Mutating a minibinder against an actinomycete DUF4326 protein

A loop proline marked this site on a DUF4326 domain-containing protein from Actinomycetes. The site also included an arginine-rich loop and a helical patch of small, mostly nonpolar side chains.

Target sequence: MTPARRVQRRRRRGWRKPPGAIIVDRTSRYGNPFTVAAALATGAATTVAEAHQWCRDRYRQWLVGADPRDADVMVVGRTAFDRRWVRAHLHHLRGRTLCCSCPPRLACHADVLADLAERPPATTAGAGHASR

Starting 68-residue minibinder: QFSAAFLELLELLERMFRNGAISEEDMRRIMRMFGVDPDELSPEELEDYYDYFEENYEEFMEYARAQQ

Here is the predicted structure of the unmutated complex.
């Protein structure tokens, strides 16, 4: 009924993740390997808002396999992110609130996860141009 | 190397976490980096950005150290 929605993870005393929400930031295997830090450092983006848009779009491209040169596994620091695992576990996100660190105004890879999780599994690779 | 925007962000974040608090001046600088006038942000929106930076600080610093 209600589509998956984002909620911002808080560090405040007493804050708890909403029941049934799923963590999708970089502490999770659903995390985005394309970091805002890299986007700003390389000059791909000039504001934090633009960096978030860039990272969200890059995450979509990586996850759907748009660029055949992309690796299945991306390493950031000591953490590995595997798009094959994410694809296999998108169904767990269907209808769930997704919890990330992004303020509500900023683009987030959680929106990509939510969008793909609501699609039938057989059409994930081809669904990028079929907006309806 | 590093863009000017990224270097400025690192400097502000380092001061914020070294001091355990952020000065009003530094907070206004961060908001301008987001492309927003800090006088137009609600108290809740200001808190959202504080939580964001506190959550993501180590990521920015780790990236910078790995690139030296």
């Amino acid at each position: 009924m209600t589509p998956a929605r984002r909620v911002q993870r808080r560090r405040r005393r007493g804050w708890r993740k909403p029941p049934g929400a799923i963590i999708v930031d970089r502490t999770s295997r659903y995390g985005n390997p394309f970091t805002v830090a890299a986007a700003l450092a390389t000059g791909a983006a000039t504001t934090v808002a633009e960096a978030h848009q860039w990272c969200r779009d890059r995450y979509r491209q990586w996850l759907v396999g748009a660029d055949p040169r992309d690796a299945d596994v991306m390493v950031v620091g000591r953490t590995a992110f595997d798009r094959r695992w994410v694809r296999a576990h998108l169904h767990h996100l269907r209808g769930r609130t997704l919890c990330c660190s992004c303020p509500p105004r900023l683009a987030c890879h959680a929106d990509v996860l939510a969008d793909l999780a609501e699609r039938p599994p057989a059409t994930t690779a081809g669904a990028g141009h079929a907006s309806r | 190397q590093f863009s000017a925007a990224f270097l400025e962000l690192l400097e502000l974040l380092e001061r914020m976490f070294r001091n355990g608090a952020i000065s009003e001046e530094d907070m206004r600088r961060i908001m301008r980096m987001f492309g927003v006038d800090p006088d137009e942000l609600s108290p809740e929106e200001l808190e959202d950005y504080y939580d964001y930076f506190e959550e993501n600080y180590e990521e920015f610093m780790e990236y910078a150290r790995a690139q030296q």

All structures and binding effects described here came from calculation, not experiment. In the starting model, the binder's third helix rested Asp48, Tyr49 and Tyr52 on that proline, target Pro103. Each variant was made from the template, meaning the best design so far, and compared with it.

1. Y63H, late in the binder's third helix, left predicted affinity about the same. Tyr63 had covered target Ala37, Ala38 and Ala41, and the smaller histidine ring reached only the first two. Binder Glu59 gained contact with target Ala37 as binder Phe6 lost it. The full reach of tyrosine seemed dispensable, but the template was kept.

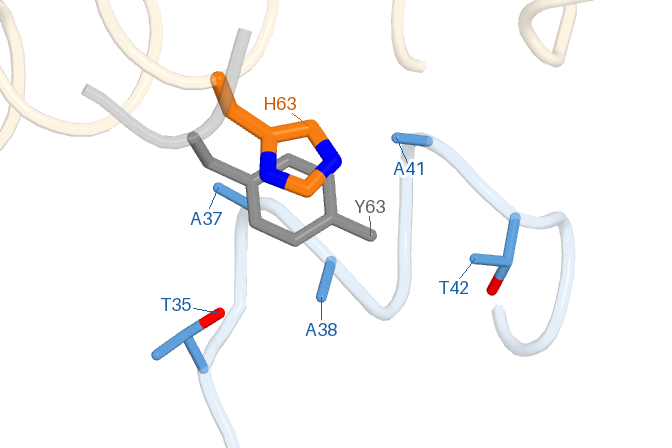
Y63H, with the old side chain in gray, the new one in orange, and target residues including Ala37, Ala38 and Ala41 in blue. Each close-up shows one of several predicted models, with close polar atoms joined by dashes; the text goes by what most predictions agree on, which may be fewer bonds.

2. D48V, early in the same helix, scored level with the template and was not adopted. Valine gave up the aspartate's salt bridge to target Arg10 but still touched target Pro103. Its hydrogen bond to target Gln8 came from the backbone and survived, which may explain the tolerance.

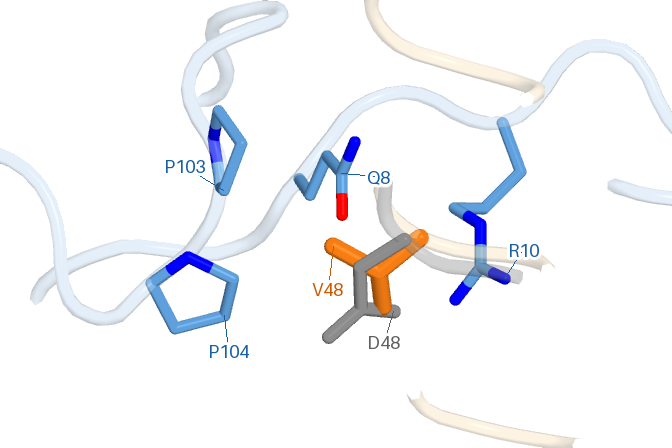
D48V beside target Gln8, Arg10, Pro103 and Pro104.

3. F60V, in the third helix, decreased predicted affinity. Binder Phe60 had lain against target Val36 and Ala37, and the variant could not be placed reliably. A short, branched valine probably could not span the distance to this nonpolar patch.

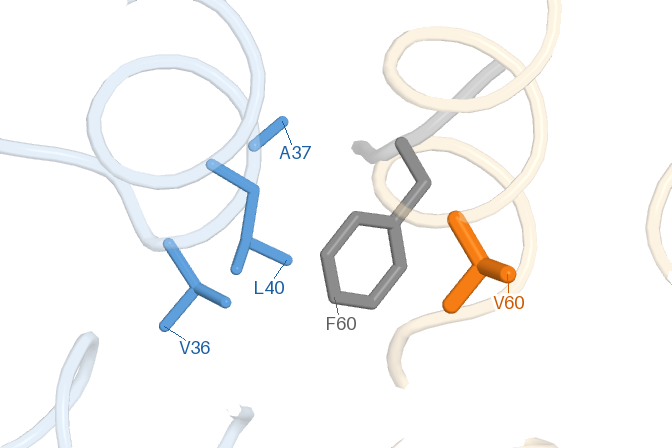
F60V near target Val36, Ala37 and Leu40.

4. F60G scored below the template. No dependable binding arrangement emerged. Glycine offered no side chain to target Val36 and Ala37, and its flexibility may also have loosened the binder's helix.

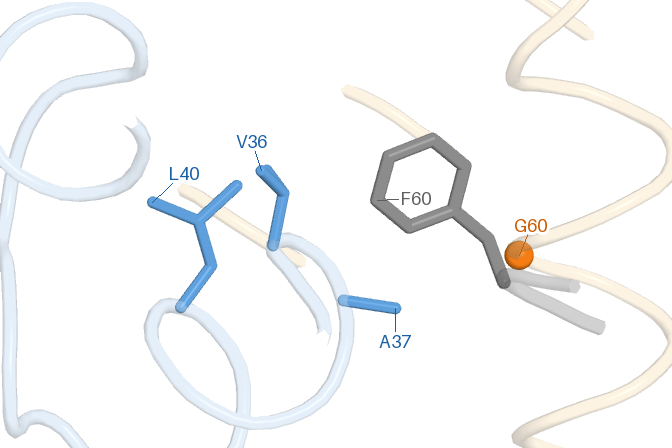
F60G with target Val36, Ala37 and Leu40.

5. With Y52R, midway along the third helix, predicted affinity decreased sharply. Binder Tyr52 had nestled against target Val48, His52 and Pro103 while hydrogen bonding to the histidine. The variant's position on the target was uncertain. Arginine presumably replaced the ring poorly and brought positive charge to an already basic site.

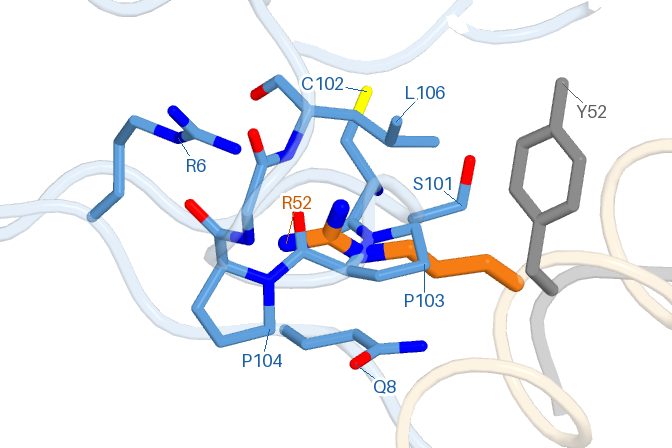
Y52R laid onto the earlier design's pose, near target Gln8, Ser101, Pro103 and Arg105.

6. E59I, in the third helix, made no appreciable difference to predicted affinity and was set aside. A salt bridge to target Arg26 gave way to nonpolar contact with target Ala37, while binder Ser3 lost its hydrogen bonds to the target. The new packing may have roughly offset the losses.

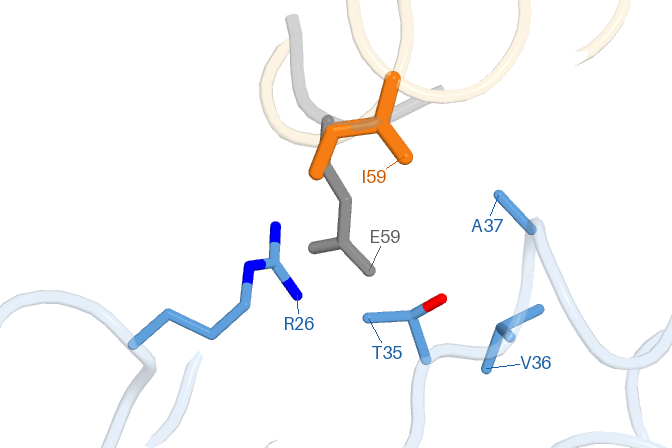
E59I among target Arg26, Thr35, Val36 and Ala37.

7. The third-helix pair E47D/Y52M scored below the template. Binder Glu47 had formed a salt bridge with target Arg12, and binder Tyr52 a hydrogen bond with target His52, but the new complex was too uncertain to interpret. Methionine's lack of a ring and hydroxyl was a plausible cause, although the shorter acid could have contributed.

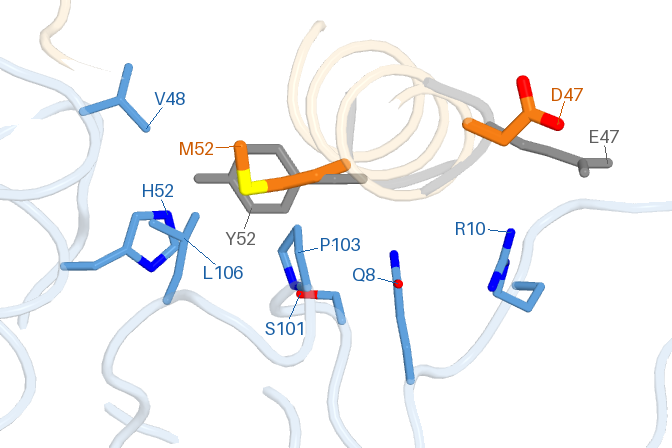
E47D/Y52M with target Arg10, Val48, His52 and Pro103.

8. S3L/F34K, in the binder's opening loop and second helix, greatly decreased predicted affinity. Binder Ser3 had hydrogen bonded to the backbone of target Leu40 and Ala41, and binder Phe34 had leaned on target Val48. The variant found no convincing placement. Losing the serine hydroxyl, putting a charge beside a nonpolar residue, or both could have been responsible.

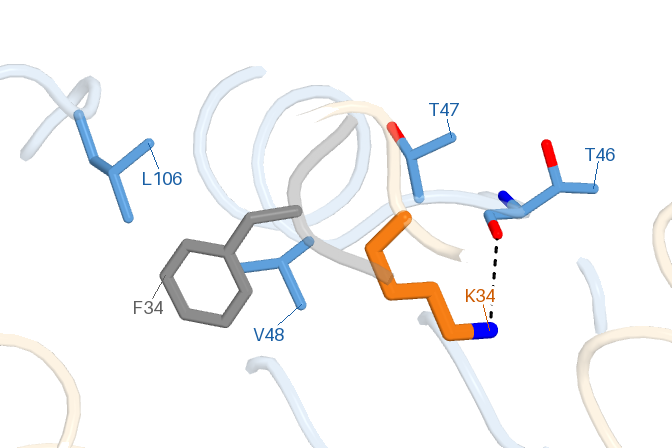
F34K near target Thr46, Thr47, Val48 and Leu106.

9. S3F/Y49V, in the opening loop and third helix, scored about even with the template, which stayed in place. Binder Phe3 touched target Gly43 instead of making the serine's hydrogen bonds, and binder Val49 lost the tyrosine's contact with target Pro103. New interactions may have compensated: binder Met33 made a backbone hydrogen bond with target Ala49, and binder Val36 met target Arg105.

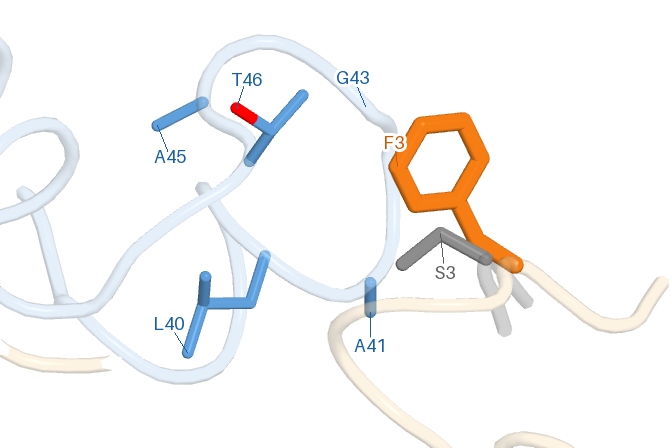
S3F beside target Leu40, Ala41 and Gly43.

10. Y52N scored far below the template. The modelling gave no trustworthy complex. Asparagine can form hydrogen bonds, but it was probably too small and polar to fill the tyrosine's place among target Val48, His52 and Pro103. Together with Y52R, this suggested a need for the aromatic ring.

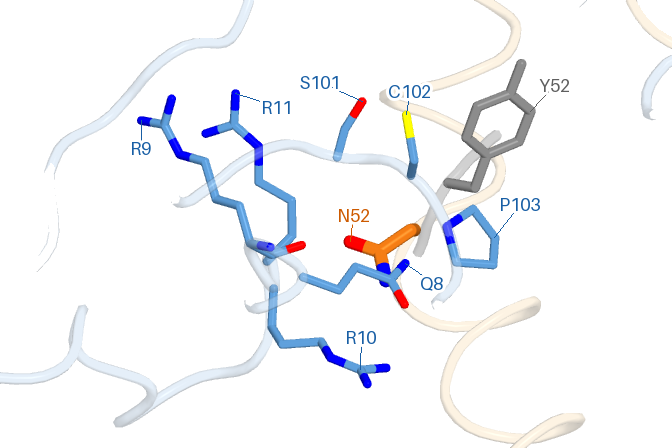
Y52N laid onto the earlier design's pose, near target Gln8, Arg10, Ser101 and Pro103.

11. M33N, in the second helix, increased predicted affinity, and this variant became the template. Methionine had only grazed target Thr47 and Val48, and asparagine merely brushed target Thr46. A small polar residue may have suited this edge of the interface, but the contacts did not explain the gain.

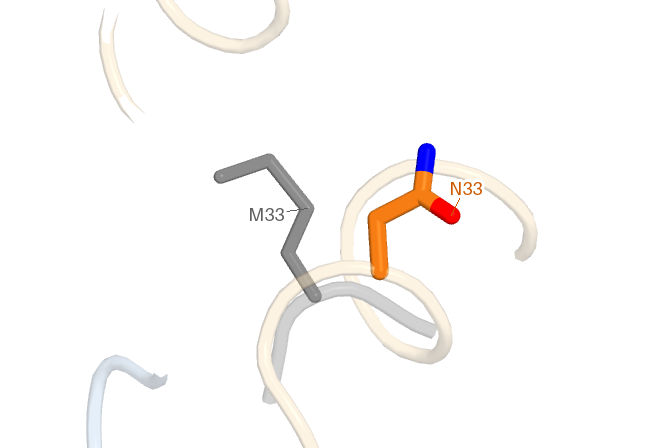
M33N, with no target residue close enough to be drawn.

12. F60L scored below the new template. Leucine kept contact with target Ala37 but not Val36, and binder Ser3 and Tyr63 both lost interactions with target Ala41. Nonpolar character alone apparently could not replace the reach of phenylalanine.

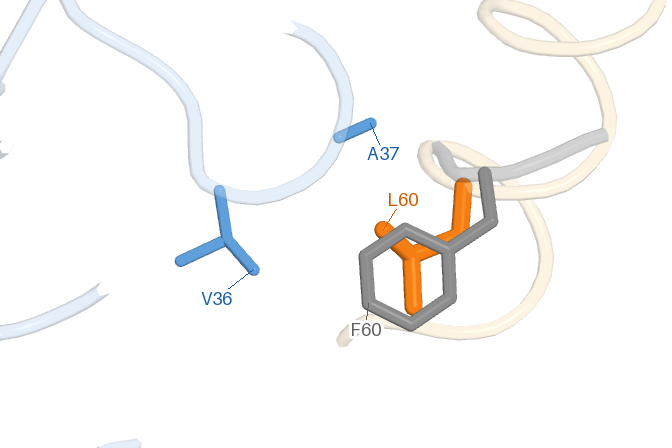
F60L next to target Val36 and Ala37.

13. For F60A, predicted affinity decreased. Alanine scarcely reached target Ala37 and missed Val36, and added contact between binder Asp48 and target Gln8 did not make up the difference. As with valine, glycine and leucine, the likely cost was poorer coverage of the patch.

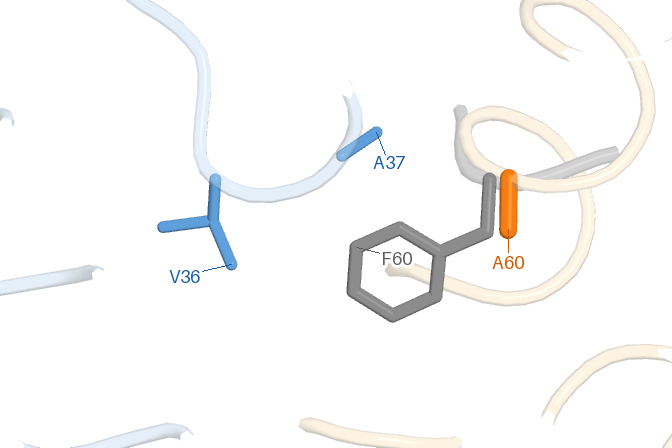
F60A with target Val36 and Ala37.

14. Y49D/D51Y, both in the third helix, brought a large decrease in predicted affinity. Binder Tyr49 had rested on target Pro103 and Leu106, while binder Asp51 had paired with target Arg10 and Arg12. How the variant would sit was unclear. It put a charge at a nonpolar contact and removed one from between arginines, and either change could have been costly.

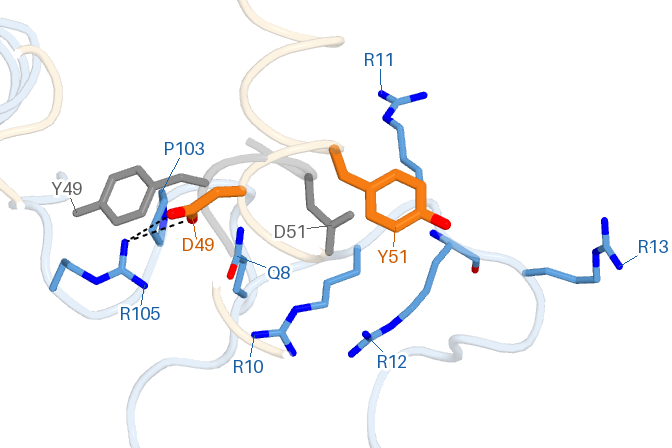
Y49D/D51Y among target Arg10, Arg12, Pro103 and Arg105.

15. D51E scored below the template. Glutamate retained the salt bridges to target Arg10 and Arg12 and the packing against Arg10, so the contacts offered no explanation. Perhaps the longer, more flexible side chain cost more to hold in place.

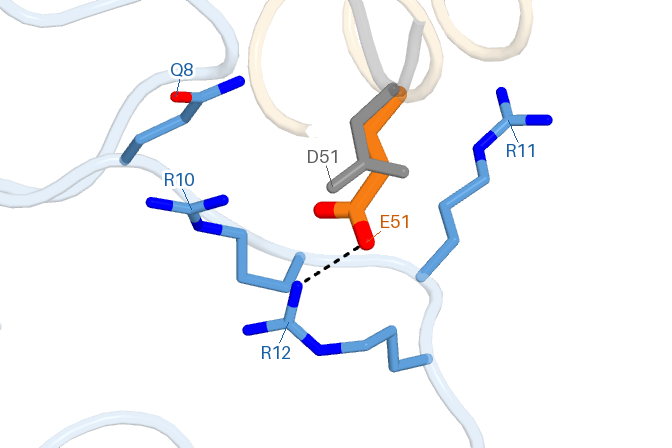
D51E beside target Gln8, Arg10, Arg11 and Arg12.

16. F34A, in the second helix, greatly increased predicted affinity and joined M33N in the template. The phenylalanine's contact with target Val48 was replaced by a hydrogen bond between the backbones of binder Ala34 and target Ala49. Binder Phe53 now met target Val48, while binder Tyr49 and Tyr52 reached target Arg105 and Leu106, respectively. Removing the bulky ring probably let the proteins settle closer, showing how a side chain that touches the target might still be in the way.

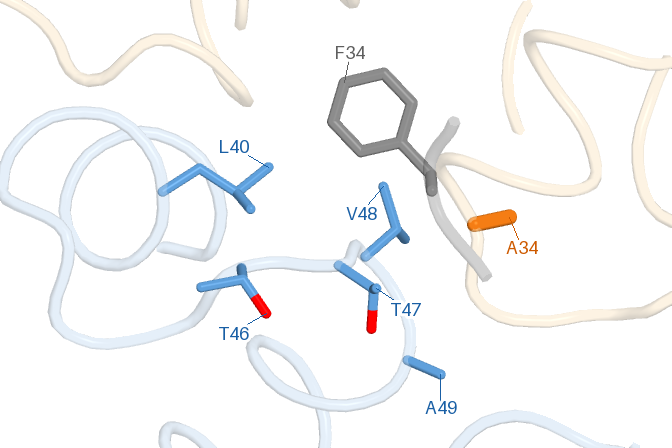
F34A near target Thr46, Thr47, Val48 and Ala49.

17. P38I/E55I, in a binder loop and the third helix, scored above the template and was carried forward. Neither proline nor isoleucine at position 38 made lasting contact with the target. Binder Glu55 had formed salt bridges with target Arg9 and Arg11 and touched Ser101, whereas Ile55 lay against all of these and target Arg10. The carbon stems of arginines offer nonpolar surface, which may have suited isoleucine. An indirect benefit from the loop mutation remained possible, since neither was tried alone.

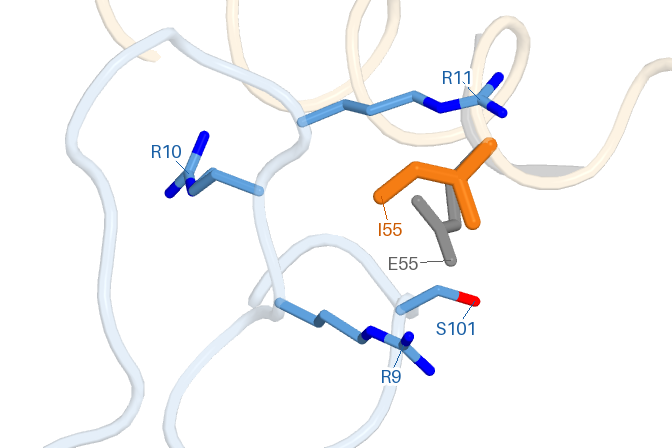
E55I with target Arg9, Arg10, Arg11 and Ser101.

The best design overall was M33N/F34A/P38I/E55I. Its predicted affinity was far above that of the starting binder, and its interface was modelled with confidence.

Final sequence: QFSAAFLELLELLERMFRNGAISEEDMRRIMRNAGVDIDELSPEELEDYYDYFEINYEEFMEYARAQQ

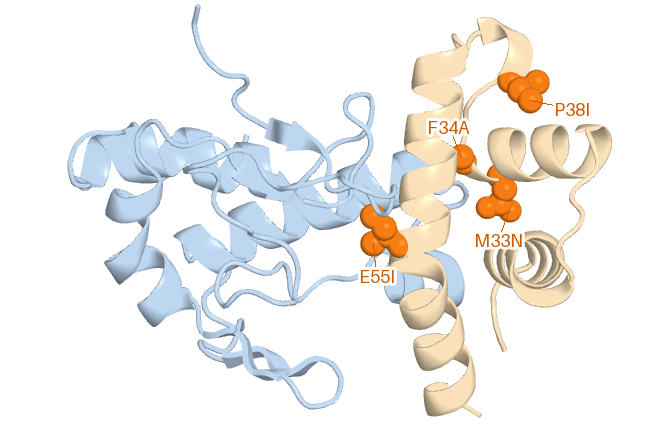
The whole final complex, with the target in pale blue, the binder in pale orange, and side chains that differ from the start as orange spheres.

For this target, the predictions favored a binder with two aromatic anchors on its third helix: Tyr52 against target Val48, His52 and Pro103, and Phe60 across target Val36 and Ala37. Every variant that replaced either one scored below its template. At binder position 51, facing target Arg10 and Arg12, they preferred aspartate to glutamate. Nearby, isoleucine at binder position 55 appeared to suit the arginine stems, at least when accompanied by Ile38.

On the second helix, the predictions favored smaller side chains, Asn33 and especially Ala34, whose backbones hydrogen bonded to target Val48 and Ala49 in the final model. Binder positions 48, 59 and 63 each tolerated the one substitution tried, as did 3 and 49 in the S3F/Y49V pair. The changes to avoid, by these predictions, were shrinking Phe60, removing the Tyr52 ring and lengthening Asp51. Lysine at 34 and aspartate at 49 were also suspect, though each was seen only alongside another mutation.